The target is an antibiotic biosynthesis monooxygenase from Streptomyces. The site is a face of its beta sheet, where aromatic and polar side chains mingle, together with nearby loops and a proline-rich, acidic stretch of the C-terminal tail.

Target sequence: MLAIRIHTERGESFERPALGFLSELVARIGADGDHFVIVERLTADPDEYIQVWHDEGEDYQLEHRAGSADRHFRTCLPAAAEVAAFMARWARGEKDWDSGAPWERLDFPPEPADAPALDPQGS

The binder is a nanobody of 117 residues, starting from: QLQLVESGGGLVQAGGSMRLSCAASGFSGNRPIGWHRQAPGKQRELVAKILLNRPSYDDSVKGRFTISRDNTKNTVYLQMNSLKVEDTAVYYCAAAASPYSDYFDLWGQGTQVTVSS

This is the structural model for those sequences.
Amino acid sequence: MLAIRIHTERGESFERPALGFLSELVARIGADGDHFVIVERLTADPDEYIQVWHDEGEDYQLEHRAGSADRHFRTCLPAAAEVAAFMARWARGEKDWDSGAPWERLDFPPEPADAPALDPQGS
Amino acid sequence: QLQLVESGGGLVQAGGSMRLSCAASGFSGNRPIGWHRQAPGKQRELVAKILLNRPSYDDSVKGRFTISRDNTKNTVYLQMNSLKVEDTAVYYCAAAASPYSDYFDLWGQGTQVTVSS
Repeated sequence: MLAIRIHTERGESFERPALGFLSELVARIGADGDHFVIVERLTADPDEYIQVWHDEGEDYQLEHRAGSADRHFRTCLPAAAEVAAFMARWARGEKDWDSGAPWERLDFPPEPADAPALDPQGS
Repeated sequence: QLQLVESGGGLVQAGGSMRLSCAASGFSGNRPIGWHRQAPGKQRELVAKILLNRPSYDDSVKGRFTISRDNTKNTVYLQMNSLKVEDTAVYYCAAAASPYSDYFDLWGQGTQVTVSS
């Protein structure tokens, strides 16, 4: 069993699933109301996950975040089976799980500069 | 490269209307996109959010503001009607990196909206 949690657009949540079930979910998505599968590690911070988005008739958009917004990567893949294989390798914690796909690092713009009074509780 | 660019801000009289645009480049419409606003000296607040075509609103703007998406142009709009002086703020377009997350970490640079009495 995998130490992961899966979330879907349907509001489903599955803890410690078998890998075959993850593959079934990836193959299922694409229709209205059911576009994404998100996988997180049970003990990792919220900035460590892998996700897939699929619109029927389009490529799969596979993304993962490796601990921070500046380590966020995307690849587009045509087949559910290939997506499921990458996600399964990620879920097992394989060292080179991401080899063999043309990953692109996504560059998120920084939050706008704020006045000192913007965040009175914080920092 | 992912980018959000706001436009459409400016000066408007109270009771008037204004439409803001958020052009999203480098990604599809698969992310929640929200309009946030920040008045001087105030905390930034979410006023409207849309995922695909499912909108949601803060109570302070419900019935006055409408968020919508044109998927052919990768653009999200905020239609603001019955504007009040307290709507004066810098308006930011933001996107969540994950469809499941309430956290926004992709931000535009902002557009000023000023509502005069």

Every structure and every change in binding here comes from computation, and none has been checked by measurement. Each variant is compared with the parent, the best design so far. Numbering runs sequentially along each chain, without an antibody scheme, and all edits are to the binder.

## Variant 1: all three CDRs

Q: What does R31->K + L52->F + P99->A do?

A: It is far inferior by the score. In the parent, R31 forms a salt bridge with target E63, L52 rests on target W53, and P99 lies against target F36 and W53. The variant cannot be placed reliably, and no single edit can be blamed.

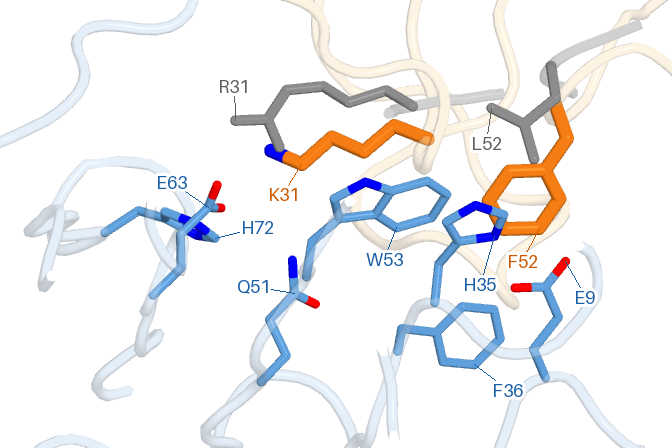
L52->F and R31->K overlaid on the parent's pose near target F36, W53 and E63, with old side chains gray, new ones orange and target residues blue. Throughout, dashed lines are the polar contacts of just the one model drawn; the text counts only contacts that most of the models share.

## Variant 2: a stretch of CDR3

Q: How does A97->V + S98->E + P99->I fare?

A: By the score, it is inferior. The original trio hydrogen-bonds to target Q51 and touches target F36, Y49, W53 and F108. With no trustworthy pose for the variant, the three effects cannot be untangled.

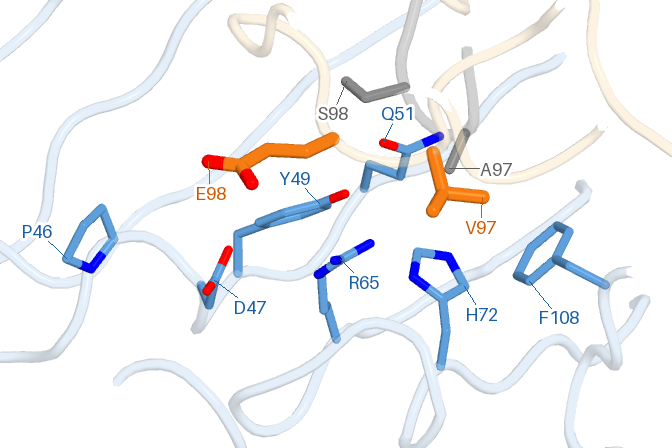
A97->V and S98->E beside target Y49, Q51 and F108.

## Variant 3: polar positions

Q: What comes of N30->P + R31->E + D105->N?

A: The result is far inferior by the score. The edits remove side chains that bond to target Q61, E63 and R65, respectively. An acid near target E63 might also be repelled, but the variant's placement is uncertain.

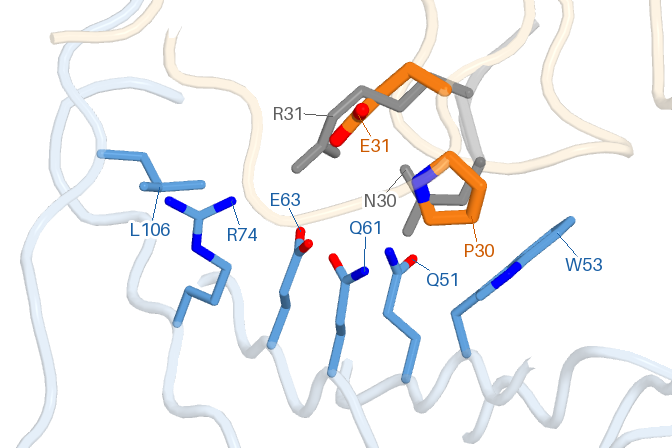
N30->P and R31->E overlaid on the parent's pose near target W53, Q61, E63 and R74.

## Variant 4: asparagine at 31

Q: What happens with R31->N?

A: It is about level by the score, and the parent stays. The salt bridge to target E63 goes, but so does a like-charge encounter with target R74. Elsewhere, binder Y103 gains hydrogen bonds to target D47 and R65 while CDR1 loses those to target Q61. These changes may cancel out.

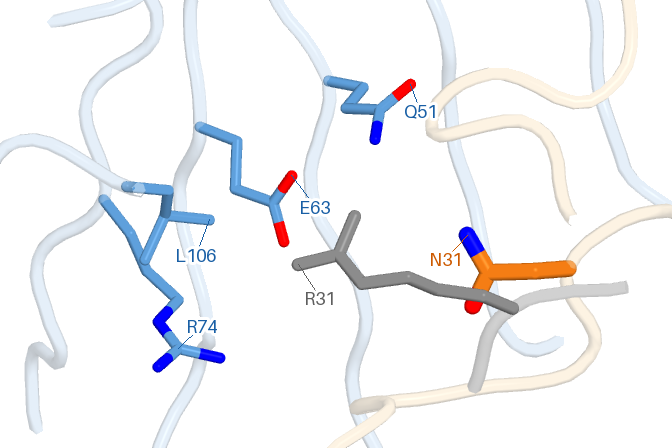
R31->N near target E63 and R74.

## Variant 5: methionine at 98

Q: How does S98->M compare?

A: This edit is far inferior by the score. Serine sits against target Y49 and hydrogen-bonds to target Q51. Methionine lacks the hydroxyl and may be too long for the space, though no dependable pose emerges to show it.

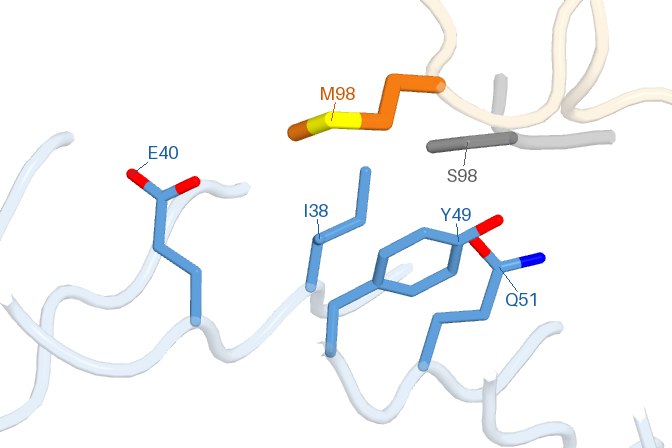
S98->M among target I38, Y49 and Q51.

## Variant 6: tyrosine at 26

Q: What does G26->Y do in CDR1?

A: The variant is inferior by the score. Glycine's backbone hydrogen-bonds to target R74, perhaps using a loop shape that tyrosine adopts less easily. The new contacts cannot be assigned with confidence.

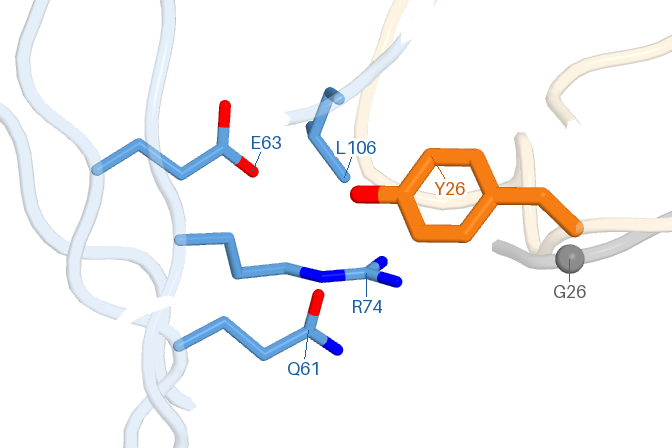
G26->Y overlaid on the parent's pose near target Q61 and R74.

## Variant 7: methionine at 105

Q: Where does D105->M land?

A: By the score, it is far inferior. Aspartate pairs with the positive charge of target R65, which neutral methionine cannot do. Losing that salt bridge is a likely cause, although the variant's position is unresolved.

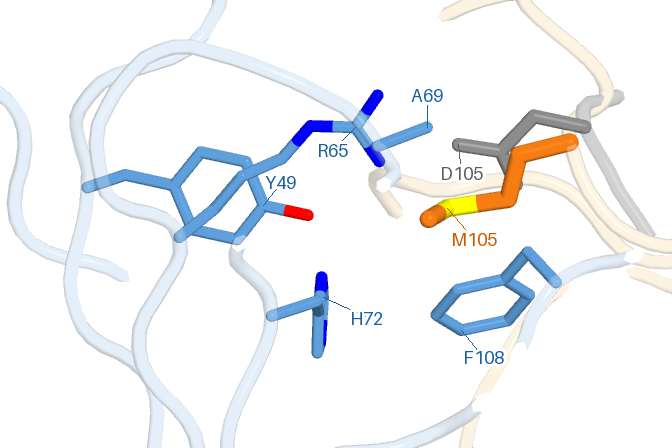
D105->M near target R65, H72 and F108.

## Variant 8: valine at 97

Q: What does A97->V do alone?

A: It is far superior by the score and becomes the parent. Valine keeps the backbone hydrogen bond to target Q51 and the contact with target F108, and also reaches target H72. The binder shifts, with CDR1 giving up its hydrogen bonds to target Q61. Better filling of a gap plausibly explains the gain, which suggests that variant 2 suffered from its other edits.

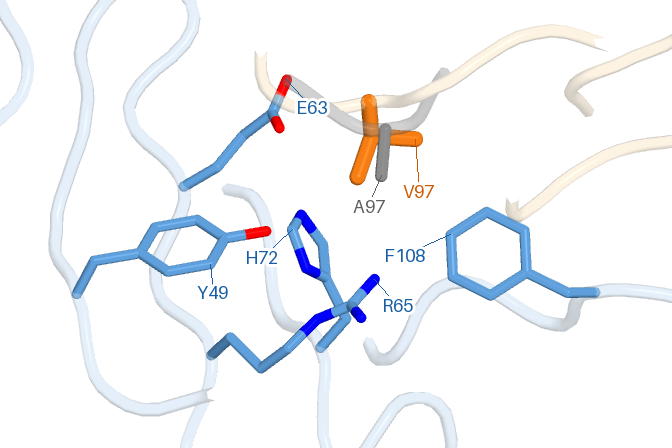
A97->V beside target H72 and F108.

## Variant 9: phenylalanine at 98

Q: How does S98->F fare on this parent?

A: It proves far inferior by the score, and no reliable pose is found. Like methionine, phenylalanine puts a large nonpolar group where serine met target Y49 and Q51. Both results suggest that this position has little room.

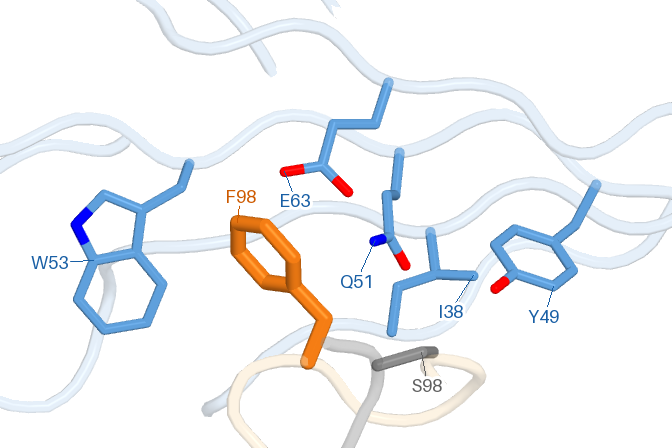
S98->F near target I38, Y49 and Q51.

## Variant 10: positions 97 and 99

Q: What follows from V97->A + P99->Y?

A: The pair is superior by the score, and both edits carry forward. Alanine loses touch with target H72. Tyrosine keeps proline's contacts with target F36 and W53, drops target I38, and adds packing and a backbone hydrogen bond with target Q51, which binder S98 stops bonding to. This design differs from the start only at 99, so tyrosine earns the credit, probably by covering the aromatic patch more fully.

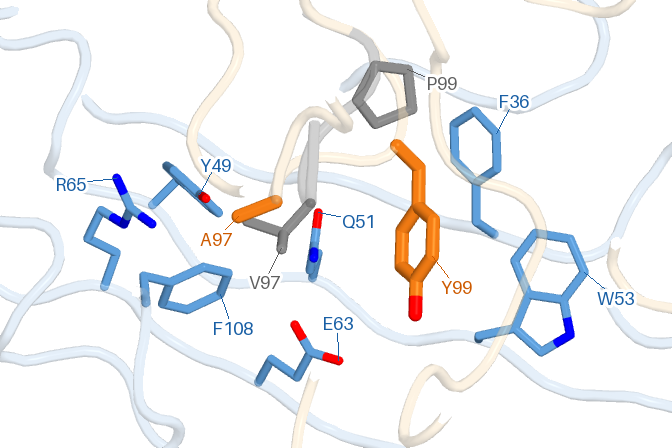
V97->A and P99->Y with target F36, Q51, W53 and F108.

## Variant 11: serine at 53

Q: Does N53->S in CDR2 change anything?

A: The two designs are roughly tied by the score, so the edit is not kept. Neither side chain makes lasting contact with the target, which fits the outcome.

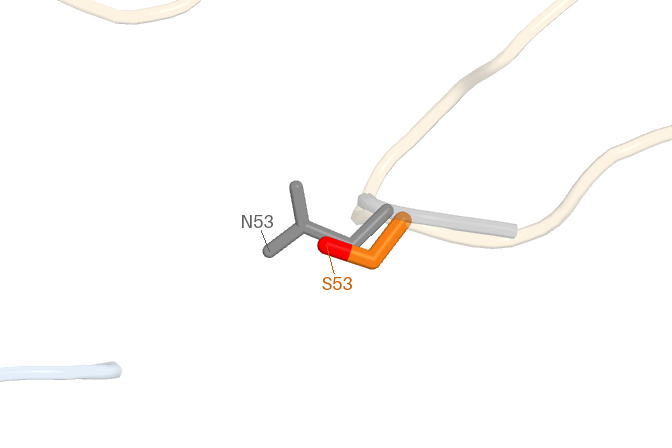
N53->S, with no target residue near enough to draw.

## Variant 12: serine at 105

Q: What is the effect of D105->S?

A: The variant is far inferior by the score. Aspartate bridges to target R65 and leans on target F108, despite the like charge of target D47 nearby. Serine only grazes target R65, F108 and P109, and the binder moves. With both a long and a short neutral replacement faring poorly, the charge appears to matter.

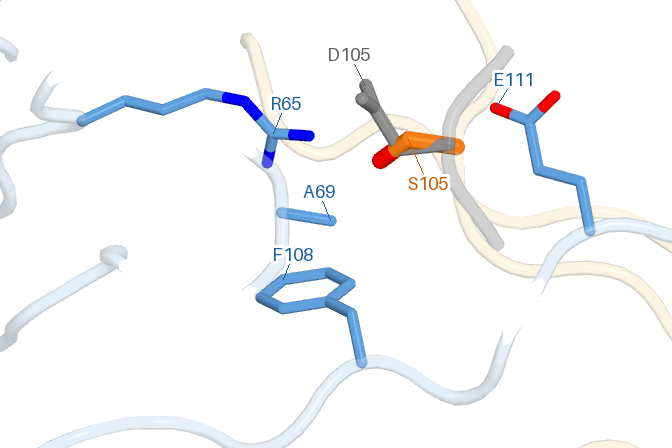
D105->S near target R65 and F108.

## Variant 13: serine at 97, leucine at 99

Q: How does A97->S + Y99->L compare?

A: By the score, this pair is far inferior. The pose changes, and both positions lose their backbone hydrogen bonds to target Q51. Serine leaves target F108 and just brushes target W53, while leucine still lies on the aromatic patch. Either edit, or both, could be responsible.

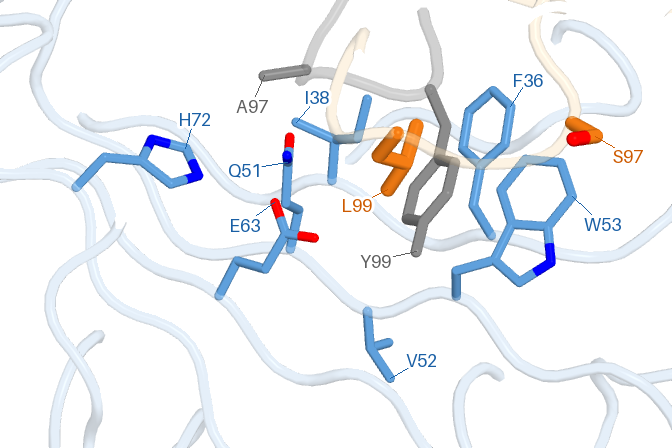
Y99->L and A97->S near target F36, Q51, W53 and H72.

## Variant 14: tryptophan at 99

Q: What does Y99->W bring?

A: It comes out about even by the score, and tyrosine stays. The larger ring additionally reaches target I38, V52 and E63, but the position's backbone hydrogen bond to target Q51 disappears. Touching more residues does not guarantee stronger predicted binding.

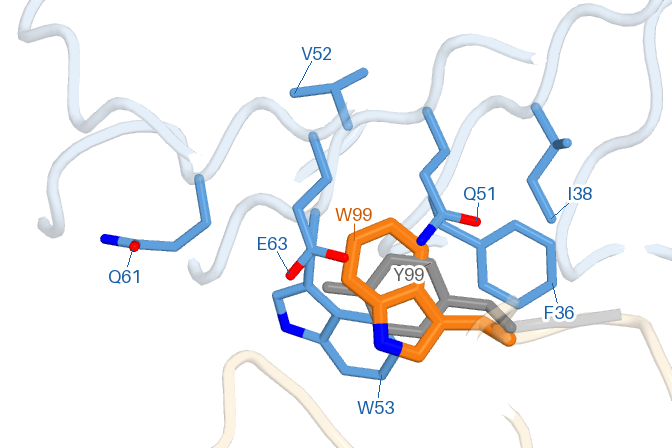
Y99->W among target F36, I38, Q51, V52, W53 and E63.

## Variant 15: alanine at 99

Q: And Y99->A?

A: Alanine is far inferior by the score. It retains the backbone hydrogen bond to target Q51 and still touches target F36 and W53, but no longer packs against that glutamine. Since tryptophan is tolerated without the bond, a broad ring surface seems to be what counts here.

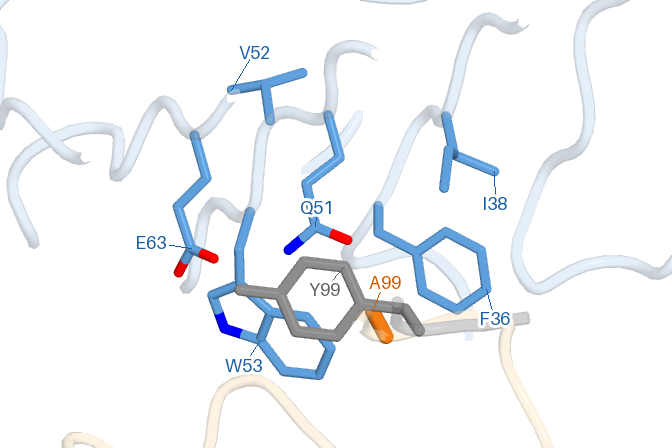
Y99->A beside target F36, Q51 and W53.

## Variant 16: three nonpolar swaps

Q: What does L52->M + A97->L + L106->V do?

A: The combination is superior by the score and becomes the parent. Methionine keeps target F36 and adds target E9, leucine reaches target H72 as well as F108, and valine holds target F108 but lets go of P109. The binder's N-terminus also settles against the tail, where its L2 forms a backbone hydrogen bond with target D107. This comparison alone cannot divide the credit.

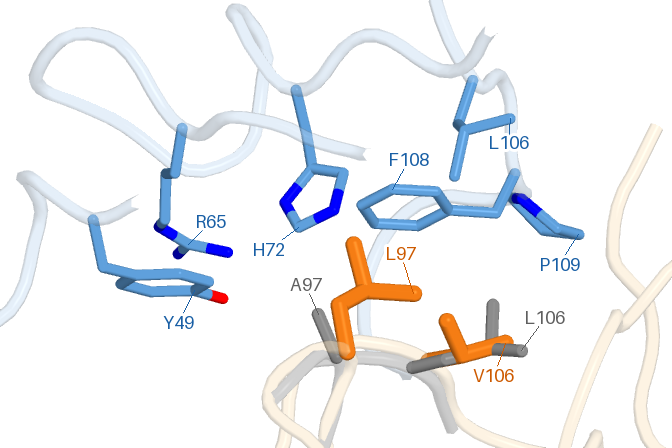
A97->L and L106->V near target H72, F108 and P109.

## Variant 17: alanine at 97

Q: What happens with L97->A?

A: The reversion is inferior by the score, so leucine stays. Alanine keeps the backbone bond to target Q51 and contact with target F108, but loses target H72, and the new N-terminal contacts vanish too. This isolates a contribution from leucine and echoes the result with valine.

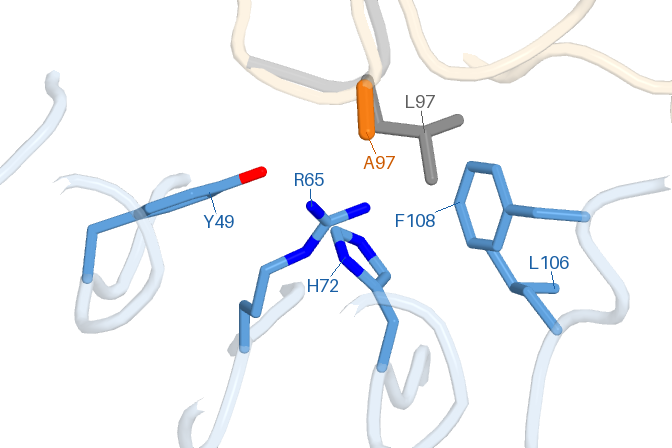
L97->A beside target H72 and F108.

## What the target wants

The best design is variant 16, far superior to the start by the score and with a confidently predicted interface. It carries L52->M + A97->L + P99->Y + L106->V.

Final sequence: QLQLVESGGGLVQAGGSMRLSCAASGFSGNRPIGWHRQAPGKQRELVAKILMNRPSYDDSVKGRFTISRDNTKNTVYLQMNSLKVEDTAVYYCAAALSYYSDYFDVWGQGTQVTVSS

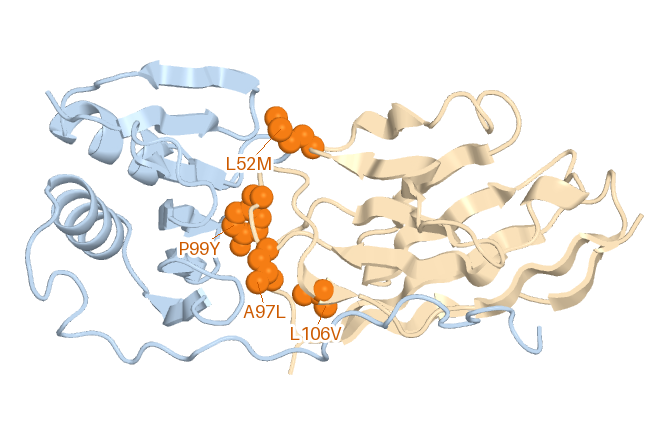
The whole final complex, with the target pale blue, the binder pale orange and side chains that differ from the start as orange spheres.

The predictions favor an interface built around CDR3. At binder position 97, they favor a branched nonpolar side chain, valine or leucine, that spans target H72 and F108 while its backbone bonds to target Q51. At 99, they favor a large aromatic, tyrosine or tryptophan, over target F36 and W53. Between these, the small serine at 98 is the best residue tried against target Y49. Position 105 does best as aspartate, paired with target R65.

Around this core, binder Y100 meets target H7 and I38, and CDR1 bonds to target E63 and R74. The modelled framework holds the tail, with binder R44 pairing with target E111 and D114, and binder Y92 and W107 resting on target P112. Those framework positions and Y100 are never edited, so their importance is untested, and the separate worth of binder M52 and V106 is unknown.

The predictions tolerate asparagine at binder position 31 and serine at 53. They argue against bulky side chains at 98, shrinking 97 or 99 to alanine, removing the charge at 105, and replacing glycine at 26 with tyrosine.